Client: The target is thioredoxin from Bacillota: MSDKITYLTDENFESVLSGAKAAVVDFYADWCGPCMSMVSLYDQLAEEYDGKVVFCKVNTDEQKRLAIKNKVMSIPCFMFYKDGSMAERHDGTMSEVDFKKKLDAIL

The starting antibody Fv is: VH: QVQLQESGPELVKPGASVKISCKASGYDFEESFMSWVKQSNGKSLEWIGIIIFLDDDTNYNQKFKGKATLTVDQASSTAYMQLNSLTSEDSAVYYCVRIDYGSRGYDYWGQGTTLTVSS VL: DIVLTQSPSSIYASLGERVTLTCKASQDIFKMVNWFQQKPGKSPKTLIYRSSFSADGVPSRFSGGGSGQDYSLTISSLEFEDIGIYYCLQNLKYPQTFGGGTRLEIK

The two are predicted to dock like this:
């Protein structure tokens, strides 16, 4: 588990995202196999993009209201933010190549 | 105990509109979705859409955009579906269904509202 | 849209038999599958969510399983009250979609 990951709740979601020039949010649950398959890649990318993109996670079981407000039904769900606004949303897993492409687009 | 009570059966003429209600009790609406489902010919099931009680946000099956309008009244714990420009193809049983977000499960179904569109 | 294909369309089985129904998805749905039972003249009732978890009050003879594109519902020992139509639903992606149903009858 990387110390470069910020865990979001109802209380800090807006302030963290509005305070970052670029951010990505991973909506997950511990029972979700595809979510768990992305953990190593997400941790790797959080280290690689440290200082460029703020990497965040939302546990949808602990933050149900936040997940519902963001219309997250399928998980994993990745939301890419640029200048405090959502630039892209991706439902499902993705390859390292595709993930990096989306991260570079919000720099 | 969770209960979803739908309005009674409707017999209407082509071209009319109808509004079906679904009164919910026994659970917290603010952390759930209400789904609507059409059952045709006693078998075929189609998802119409969902609505979130918190801020009336909806997501519709493209097939039902313009046909169905979903709303909620939080004060009365009632969800509504309005069906417009009715034809005989709209004759069906319509269900409201709660989606529990934690499980992602459809866990409680209304008893169904039979709609008959006849000239 | 994700297509769910249920097979067989009808099952004729004896009391006490083990019965297996299948639901094949047009793409990986990551265990985001619900199973419903509809008895004659009644509204549907949820049996299984997330592929393998039993809803409250569901008899232990009902079990679900599968992954990827291939999912199943098993009744370990058929009882007379199990007559009805069984449906699967995917709720991974919008629009959410149902299978065509499997009718279960007693010989």
């Amino acid at each position: 588990m990387s110390d470069k990951i910020t865990y979001l709740t109802d209380e800090n979601f807006e302030s963290v995202l509005s305070g970052a020039k670029a951010a990505v949010v991973d909506f997950y649950a511990d029972w979700c196999g595809p979510c768990m398959s992305m953990v190593s890649l997400y941790d790797q990318l959080a280290e690689e993009y440290d200082g460029k993109v703020v990497f965040c996670k939302v546990n949808t079981d602990e933050q149900k209201r936040l997940a519902i407000k963001n219309k997250v039904m399928s998980i994993p769900c990745f939301m890419f933010y640029k200048d405090g606004s959502m630039a892209e949303r991706h439902d499902g897993t993705m390859s390292e190549v595709d993930f990096k492409k989306k991260l570079d687009a919000i720099l | 105990q969770v209960q979803l009570q739908e309005s009674g059966p409707e017999l209407v003429k082509p071209g009319a509109s109808v509004k079906i209600s679904c009164k919910a009790s026994g659970y917290d609406f603010e952390e759930s979705f209400m789904s609507w489902v059409k059952q045709s010919n006693g078998k075929s099931l189609e998802w119409i859409g969902i609505i979130i009680f918190l801020d009336d946000d909806t997501n519709y099956n493209q097939k039902f955009k313009g046909k169905a309008t979903l709303t909620v009244d939080q004060a009365s714990s009632t969800a509504y579906m309005q069906l417009n420009s009715l034809t005989s193809e709209d004759s069906a049983v319509y269900y409201c269904v709660r989606i529990d977000y934690g499980s992602r499960g459809y866990d409680y179904w209304g008893q169904g509202t039979t709609l008959t569109v006849s000239s | 849209d994700i297509v769910l294909t249920q097979s067989p369309s009808s099952i004729y089985a004896s009391l006490g038999e083990r019965v297996t129904l299948t639901c094949k998805a047009s793409q990986d749905i990551f265990k985001m599958v619900n199973w419903f039972q509809q008895k004659p003249g009644k509204s549907p009732k949820t049996l299984i969510y997330r592929s393998s978890f039993s809803a409250d009050g569901v008899p232990s003879r009902f079990s679900g399983g599968g992954s990827g594109q291939d999912y199943s519902l098993t009744i370990s020992s058929l009882e007379f009250e199990d007559i009805g139509i069984y449906y699967c639903l995917q709720n991974l992606k919008y629009p959410q979609t149902f299978g065509g149903g499997t009718r279960l009858e007693i010989k």

Consultant: All structures and binding effects here are predictions from evaluating modelled interfaces, not measurements.

Client: Numbering each chain sequentially, could heavy-chain p.Thr58Ala give the binder a tighter hold?

Consultant: Yes, a tighter hold is predicted, and this becomes the current lead. Neither threonine nor alanine at this CDR-H2 position keeps in touch with the target, so contacts don't explain the gain.

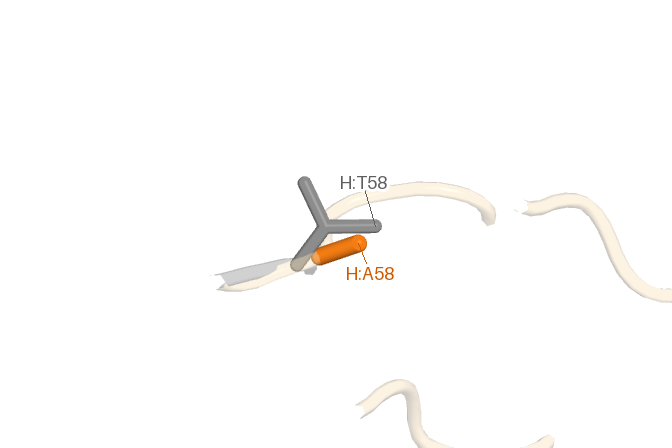
Heavy-chain p.Thr58Ala, with the old side chain gray and the new orange; target residues, blue elsewhere, are too distant to appear. These views use one predicted model apiece and draw its polar contacts as dashes; the description keeps to bonds found in a majority of the models.

Client: Does light-chain p.Phe30Thr bring stronger binding than the current lead's?

Consultant: No, predicted binding is about level, so phenylalanine stays. In CDR-L1 it rests against target Gly33 and Pro34. Threonine keeps only the proline contact, and heavy-chain Leu54 leaves target Ile68, apparently at little cost.

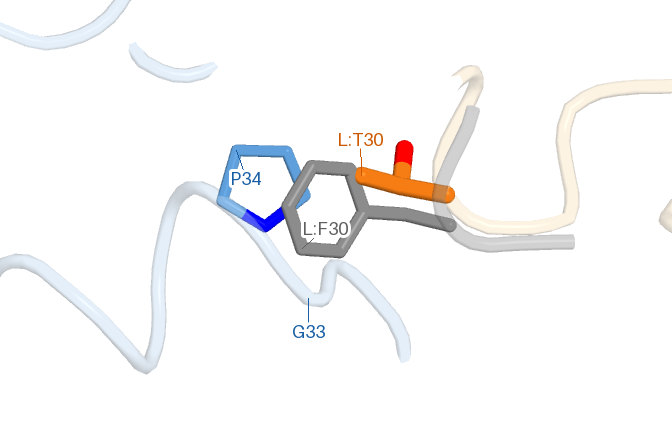
Light-chain p.Phe30Thr beside target Gly33 and Pro34.

Client: True or false: light-chain p.Leu92Phe would favor binding.

Consultant: True in the model, and the edit is kept. Leucine in CDR-L3 touches target Pro34, whereas phenylalanine lies against target Ser74, Asp91 and Gly92, its backbone hydrogen-bonding to Ser74. The pose shifts: heavy-chain Phe33, Ile52 and Ile99 gain target Lys71, Lys69 and Met73 respectively, while losses include heavy-chain Asp55's salt bridge to target Lys71. The benefit may come from both the broader ring and the reseating.

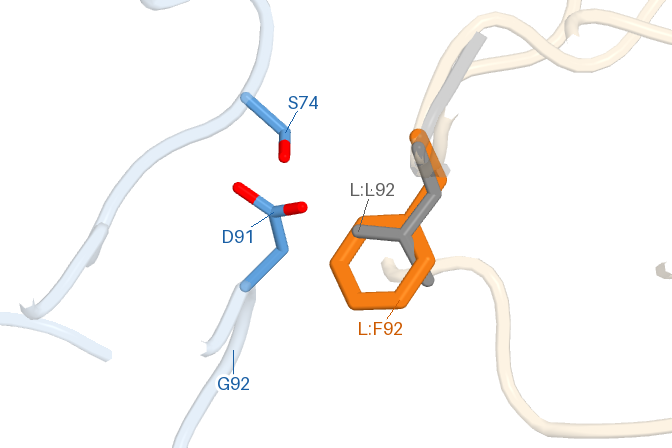
Light-chain p.Leu92Phe with target Ser74, Asp91 and Gly92.

Client: How does light-chain p.Phe30Leu affect the thermodynamic favorability of binding?

Consultant: It is predicted to fall steeply, so the current lead stands. Phenylalanine sits on target Pro34, but the leucine variant cannot be placed reliably, leaving no contacts to explain the drop.

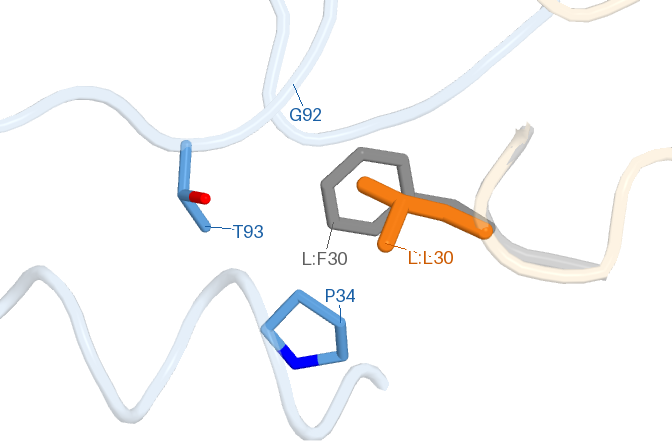
Light-chain p.Phe30Leu overlaid on the earlier pose, near target Pro34, Gly92 and Thr93.

Client: Could heavy-chain p.Tyr101Leu tighten the hold?

Consultant: No, a far looser hold is expected, and tyrosine stays. From CDR-H3 it lies along target Lys64, Ala67 and Ile68 and hydrogen-bonds to target Thr60's backbone. Leucine has neither ring nor hydroxyl, a plausible handicap, though the variant's pose is too uncertain to confirm it.

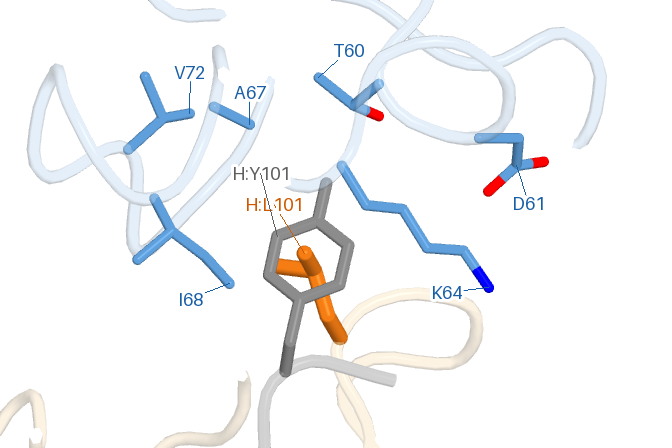
Heavy-chain p.Tyr101Leu among target Thr60, Lys64, Ala67 and Ile68.

Client: Does heavy-chain p.Leu54Lys/p.Tyr101Arg strengthen binding?

Consultant: No, predicted binding weakens greatly, and both are dropped. The pair replaces that same tyrosine and a CDR-H2 leucine touching target Arg65 and Ile68. No trustworthy pose emerges. Positive charges near target Lys64 and Arg65 may be repelled, but neither edit can be blamed alone.

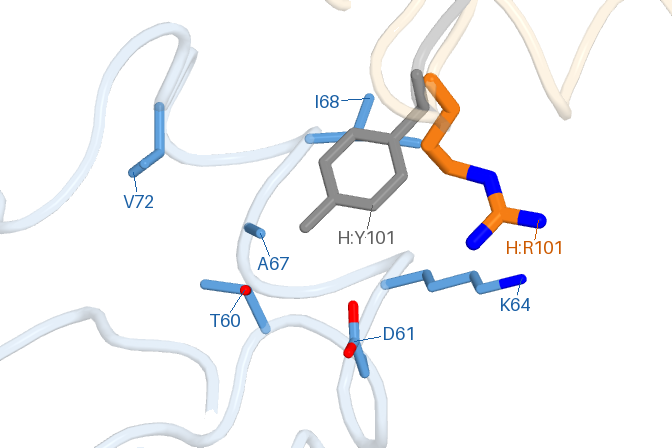
Heavy-chain p.Tyr101Arg overlaid on the earlier pose, near target Thr60, Lys64, Ala67 and Ile68.

Client: True or false: light-chain p.Phe92Ala would favor binding.

Consultant: False; it is predicted to disfavor binding, so phenylalanine remains. Where the ring spans target Ser74, Asp91 and Gly92, alanine only grazes Ser74. Contacts elsewhere come and go, but a methyl group seems too small here.

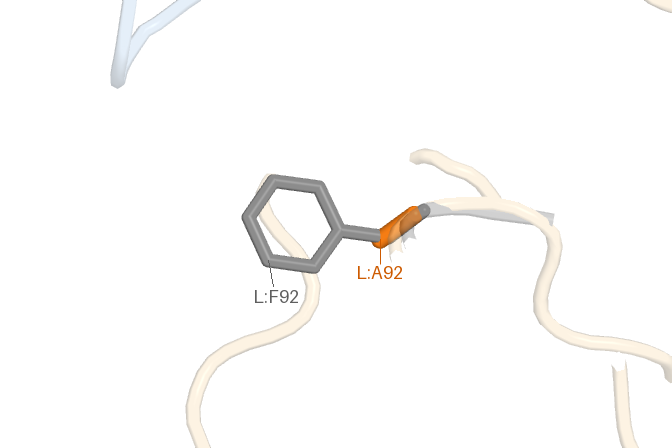
Light-chain p.Phe92Ala, with no target residue near enough to draw.

Client: What does light-chain p.Lys93Gly do to the favorability of binding?

Consultant: It goes down in the model, and lysine stays. This CDR-L3 residue leans on target Asp91. Glycine loses that contact, and neighboring light-chain Tyr94 loses target Lys71 and Arg89. Lysine may suit the acidic partner while helping position the loop.

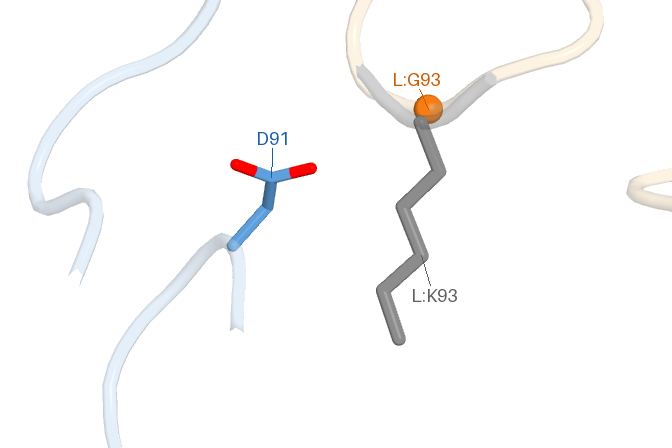
Light-chain p.Lys93Gly beside target Asp91.

Client: Could heavy-chain p.Ile52Leu give a firmer grip?

Consultant: No, the predicted grip is much looser, and the current lead is unchanged. Isoleucine in CDR-H2 touches target Ile68 and Lys69; leucine keeps only Ile68. Light-chain Tyr94 again loses target Lys71 and Arg89, although contacts form elsewhere with target Val72 and Trp31. Moving the side-chain branch may spoil the fit in these surroundings.

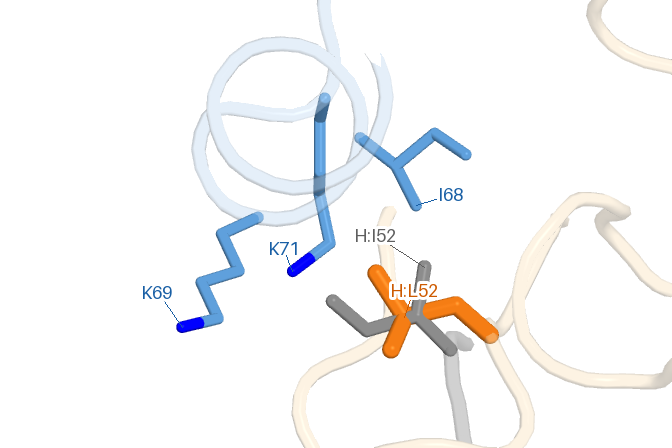
Heavy-chain p.Ile52Leu with target Ile68, Lys69 and Lys71.

Client: Does light-chain p.Phe30Arg/p.Lys93Arg produce stronger binding?

Consultant: No, computed binding is far weaker, and neither is kept. Light-chain Arg30 still meets target Pro34, but light-chain Arg93 loses lysine's contact with target Asp91, so positive charge alone doesn't preserve it. Heavy-chain Ile52 and light-chain Tyr94 also shed contacts. Each edit's share is unknown.

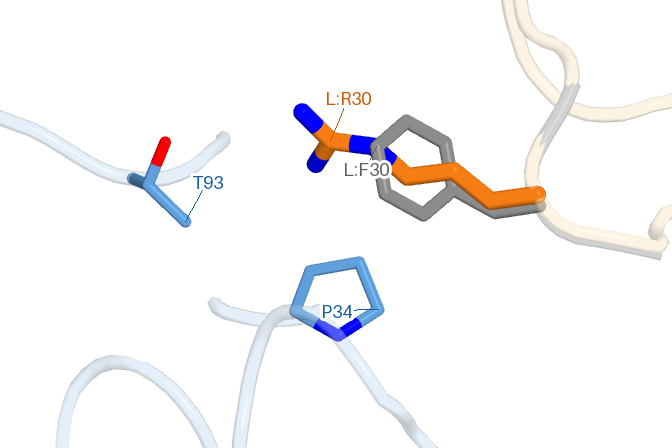
Light-chain p.Phe30Arg near target Pro34 and Thr93.

Client: True or false: heavy-chain p.Ile52Leu/p.Asp55Met would favor binding.

Consultant: True, by prediction, and both enter the current lead. Aspartate has no lasting contact, whereas methionine reaches target Ile68, Lys69 and Lys71, and leucine now meets target Ile68, Lys71 and Met73. The binder resettles, with heavy-chain Glu31 forming a salt bridge to target Arg65. Since the leucine alone fares badly, methionine makes the difference in its company, probably by covering the isoleucine and the lysines' hydrocarbon stems.

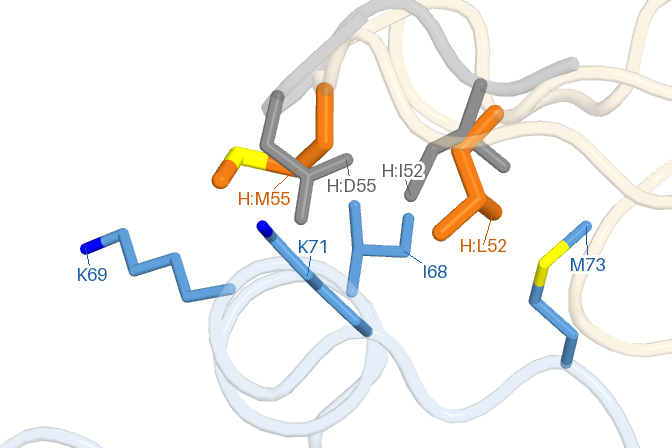
Heavy-chain p.Ile52Leu/p.Asp55Met with target Ile68, Lys69, Lys71 and Met73.

Client: How does the favorability of binding respond to heavy-chain p.Asp57Met/p.Tyr101Phe?

Consultant: It drops sharply in the model, so both are discarded. Methionine touches target Lys71, as aspartate does. Phenylalanine trades target Lys64 and Ile68 for Thr60, Val72 and Met73, and lacks tyrosine's current hydrogen bond to the Val72 backbone. Heavy-chain Glu31's salt bridge also goes. The missing hydroxyl is a suspect, but this trial doesn't isolate it.

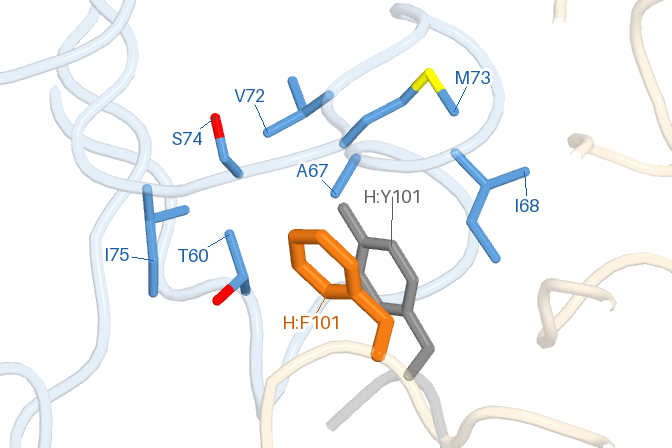
Heavy-chain p.Tyr101Phe among target Thr60, Ala67, Val72 and Met73.

Client: Could light-chain p.Phe30Leu tighten the current lead's hold?

Consultant: No, a much looser hold is predicted, and phenylalanine stays. Both side chains touch target Pro34, while heavy-chain Glu31 loses its salt bridge to target Arg65. The local contacts don't explain so large a loss.

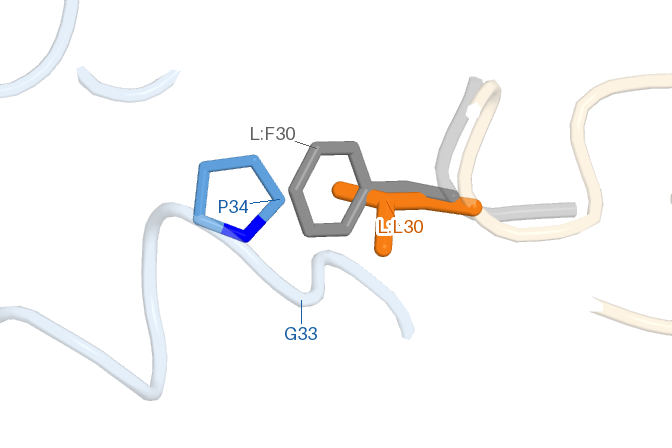
Light-chain p.Phe30Leu beside target Gly33 and Pro34.

Client: Does light-chain p.Tyr94Leu make binding stronger?

Consultant: No, modelled binding weakens, so tyrosine remains. From CDR-L3 it hydrogen-bonds to target Met73's backbone, while leucine makes no persistent contact. Heavy-chain Asp57 picks up target Met73, apparently too little to replace that bond.

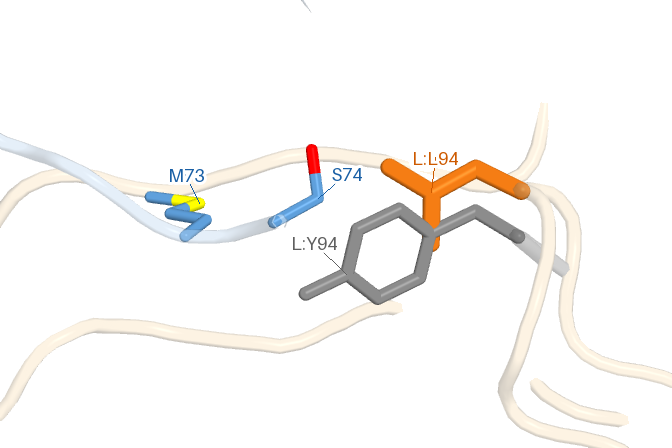
Light-chain p.Tyr94Leu near target Met73 and Ser74.

Client: True or false: heavy-chain p.Met34Ile/p.Asp57Val would favor binding.

Consultant: True, according to the prediction, and both are carried forward. Valine in CDR-H2 keeps aspartate's contact with target Lys71 and adds target Met73, a natural partner for a nonpolar group. Heavy-chain position 34, in CDR-H1, has no stable target contact either way, but could contribute indirectly, so credit belongs to the pair.

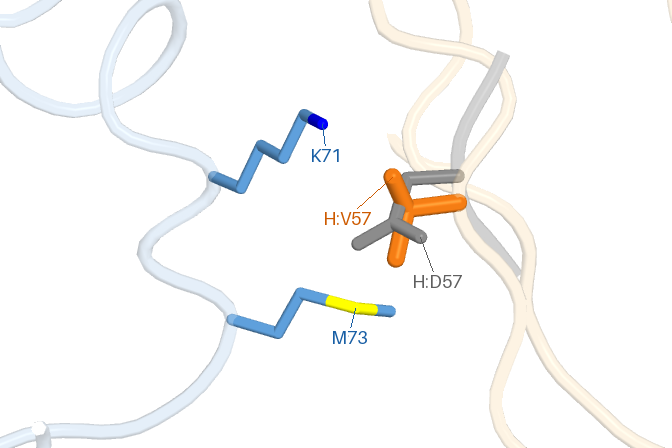
Heavy-chain p.Asp57Val with target Lys71 and Met73.

Client: How is the favorability of binding affected by heavy-chain p.Gly102Ala?

Consultant: It is essentially unchanged in the model, so glycine stays. In CDR-H3 it skims target Trp31, Asp61 and Lys64. Alanine settles against that lysine and heavy-chain Glu31 forms a salt bridge to it, but heavy-chain Tyr101 lets go of it, so the changes may cancel.

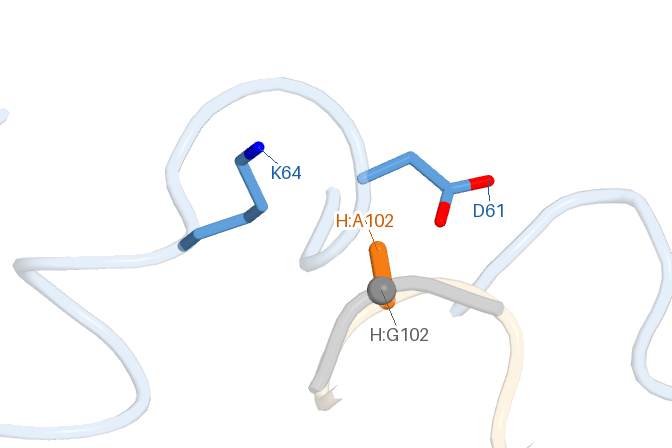
Heavy-chain p.Gly102Ala near target Asp61 and Lys64.

Client: Could light-chain p.Phe30Leu/p.Lys31Gly give a tighter hold?

Consultant: No, a looser hold is expected, and neither is adopted. Leucine touches target Gly33 and Pro34 as phenylalanine does, and light-chain position 31 has no regular partner before or after. Heavy-chain Tyr101 loses its packing against target Val72, while heavy-chain Leu54 gains target Arg65.

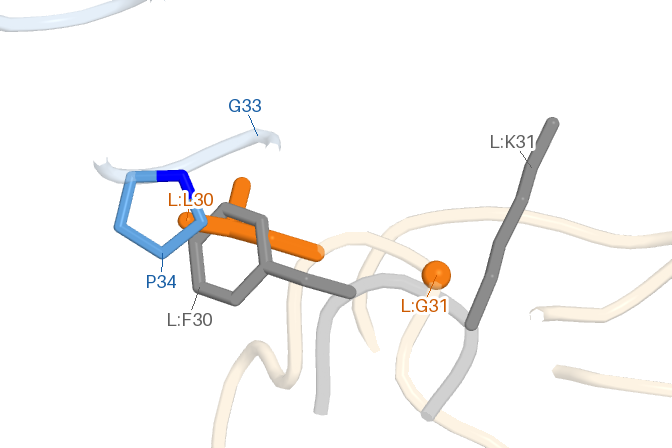
Light-chain p.Phe30Leu/p.Lys31Gly with target Gly33 and Pro34.

Client: Does light-chain p.Phe30Leu alone bring stronger binding than the current lead's?

Consultant: No, predicted binding weakens, so the glycine edit isn't needed for a loss. Contacts with target Gly33 and Pro34 persist, but heavy-chain Tyr101 again slips off target Val72, suggesting an effect across the interface. Phenylalanine stays.

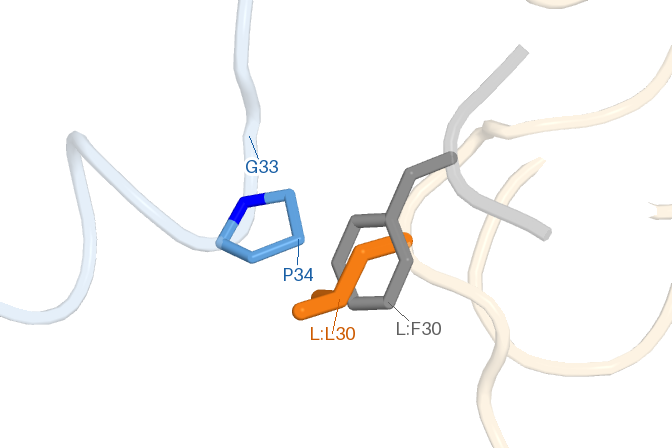
Light-chain p.Phe30Leu next to target Gly33 and Pro34.

Client: Which design is best overall?

Consultant: The one with heavy-chain p.Met34Ile/p.Ile52Leu/p.Asp55Met/p.Asp57Val/p.Thr58Ala and light-chain p.Leu92Phe. It is predicted to bind far better than the start, with a confidently modelled interface: VH: QVQLQESGPELVKPGASVKISCKASGYDFEESFISWVKQSNGKSLEWIGIILFLMDVANYNQKFKGKATLTVDQASSTAYMQLNSLTSEDSAVYYCVRIDYGSRGYDYWGQGTTLTVSS VL: DIVLTQSPSSIYASLGERVTLTCKASQDIFKMVNWFQQKPGKSPKTLIYRSSFSADGVPSRFSGGGSGQDYSLTISSLEFEDIGIYYCLQNFKYPQTFGGGTRLEIK

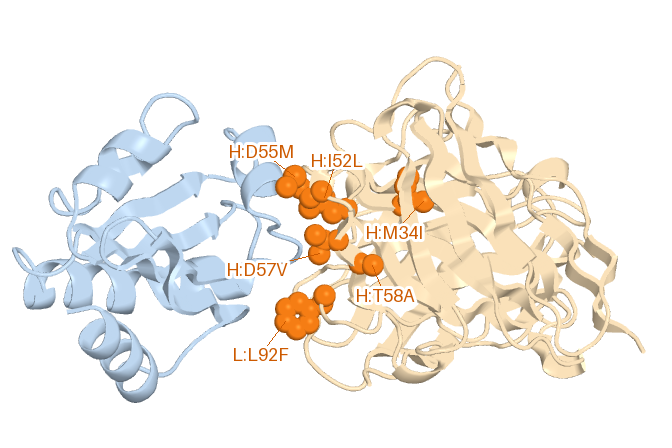
The final complex, with the target pale blue, the binder pale orange and changed side chains as orange spheres.

Client: What does this target want from a binder?

Consultant: The predictions favor a nonpolar CDR-H2 face, heavy-chain Leu52, Leu54, Met55 and Val57, over target Ile68, Lys69, Lys71 and Met73. Despite those lysines, the preferred design gives up nearby aspartates. Tyrosines are favored at heavy-chain 101 and light-chain 94, which hydrogen-bond to the backbone of target Val72 and Met73 respectively.

On the light chain, the models favor keeping Lys93, along with Phe30 and Phe92, whose rings both end up against target Pro34. Target Trp31 is covered by heavy-chain Arg104 and light-chain Met32 and Arg50, though no trial tests alternatives there.

The predictions argue against shrinking light-chain 92 or 93, placing positive charges at heavy-chain 54 and 101 together, or using heavy-chain Leu52 without Met55. Leucine at light-chain 30 is disfavored in every setting tried, although threonine is tolerated in an early one, so shape and context seem to matter more there than hydrophobicity alone.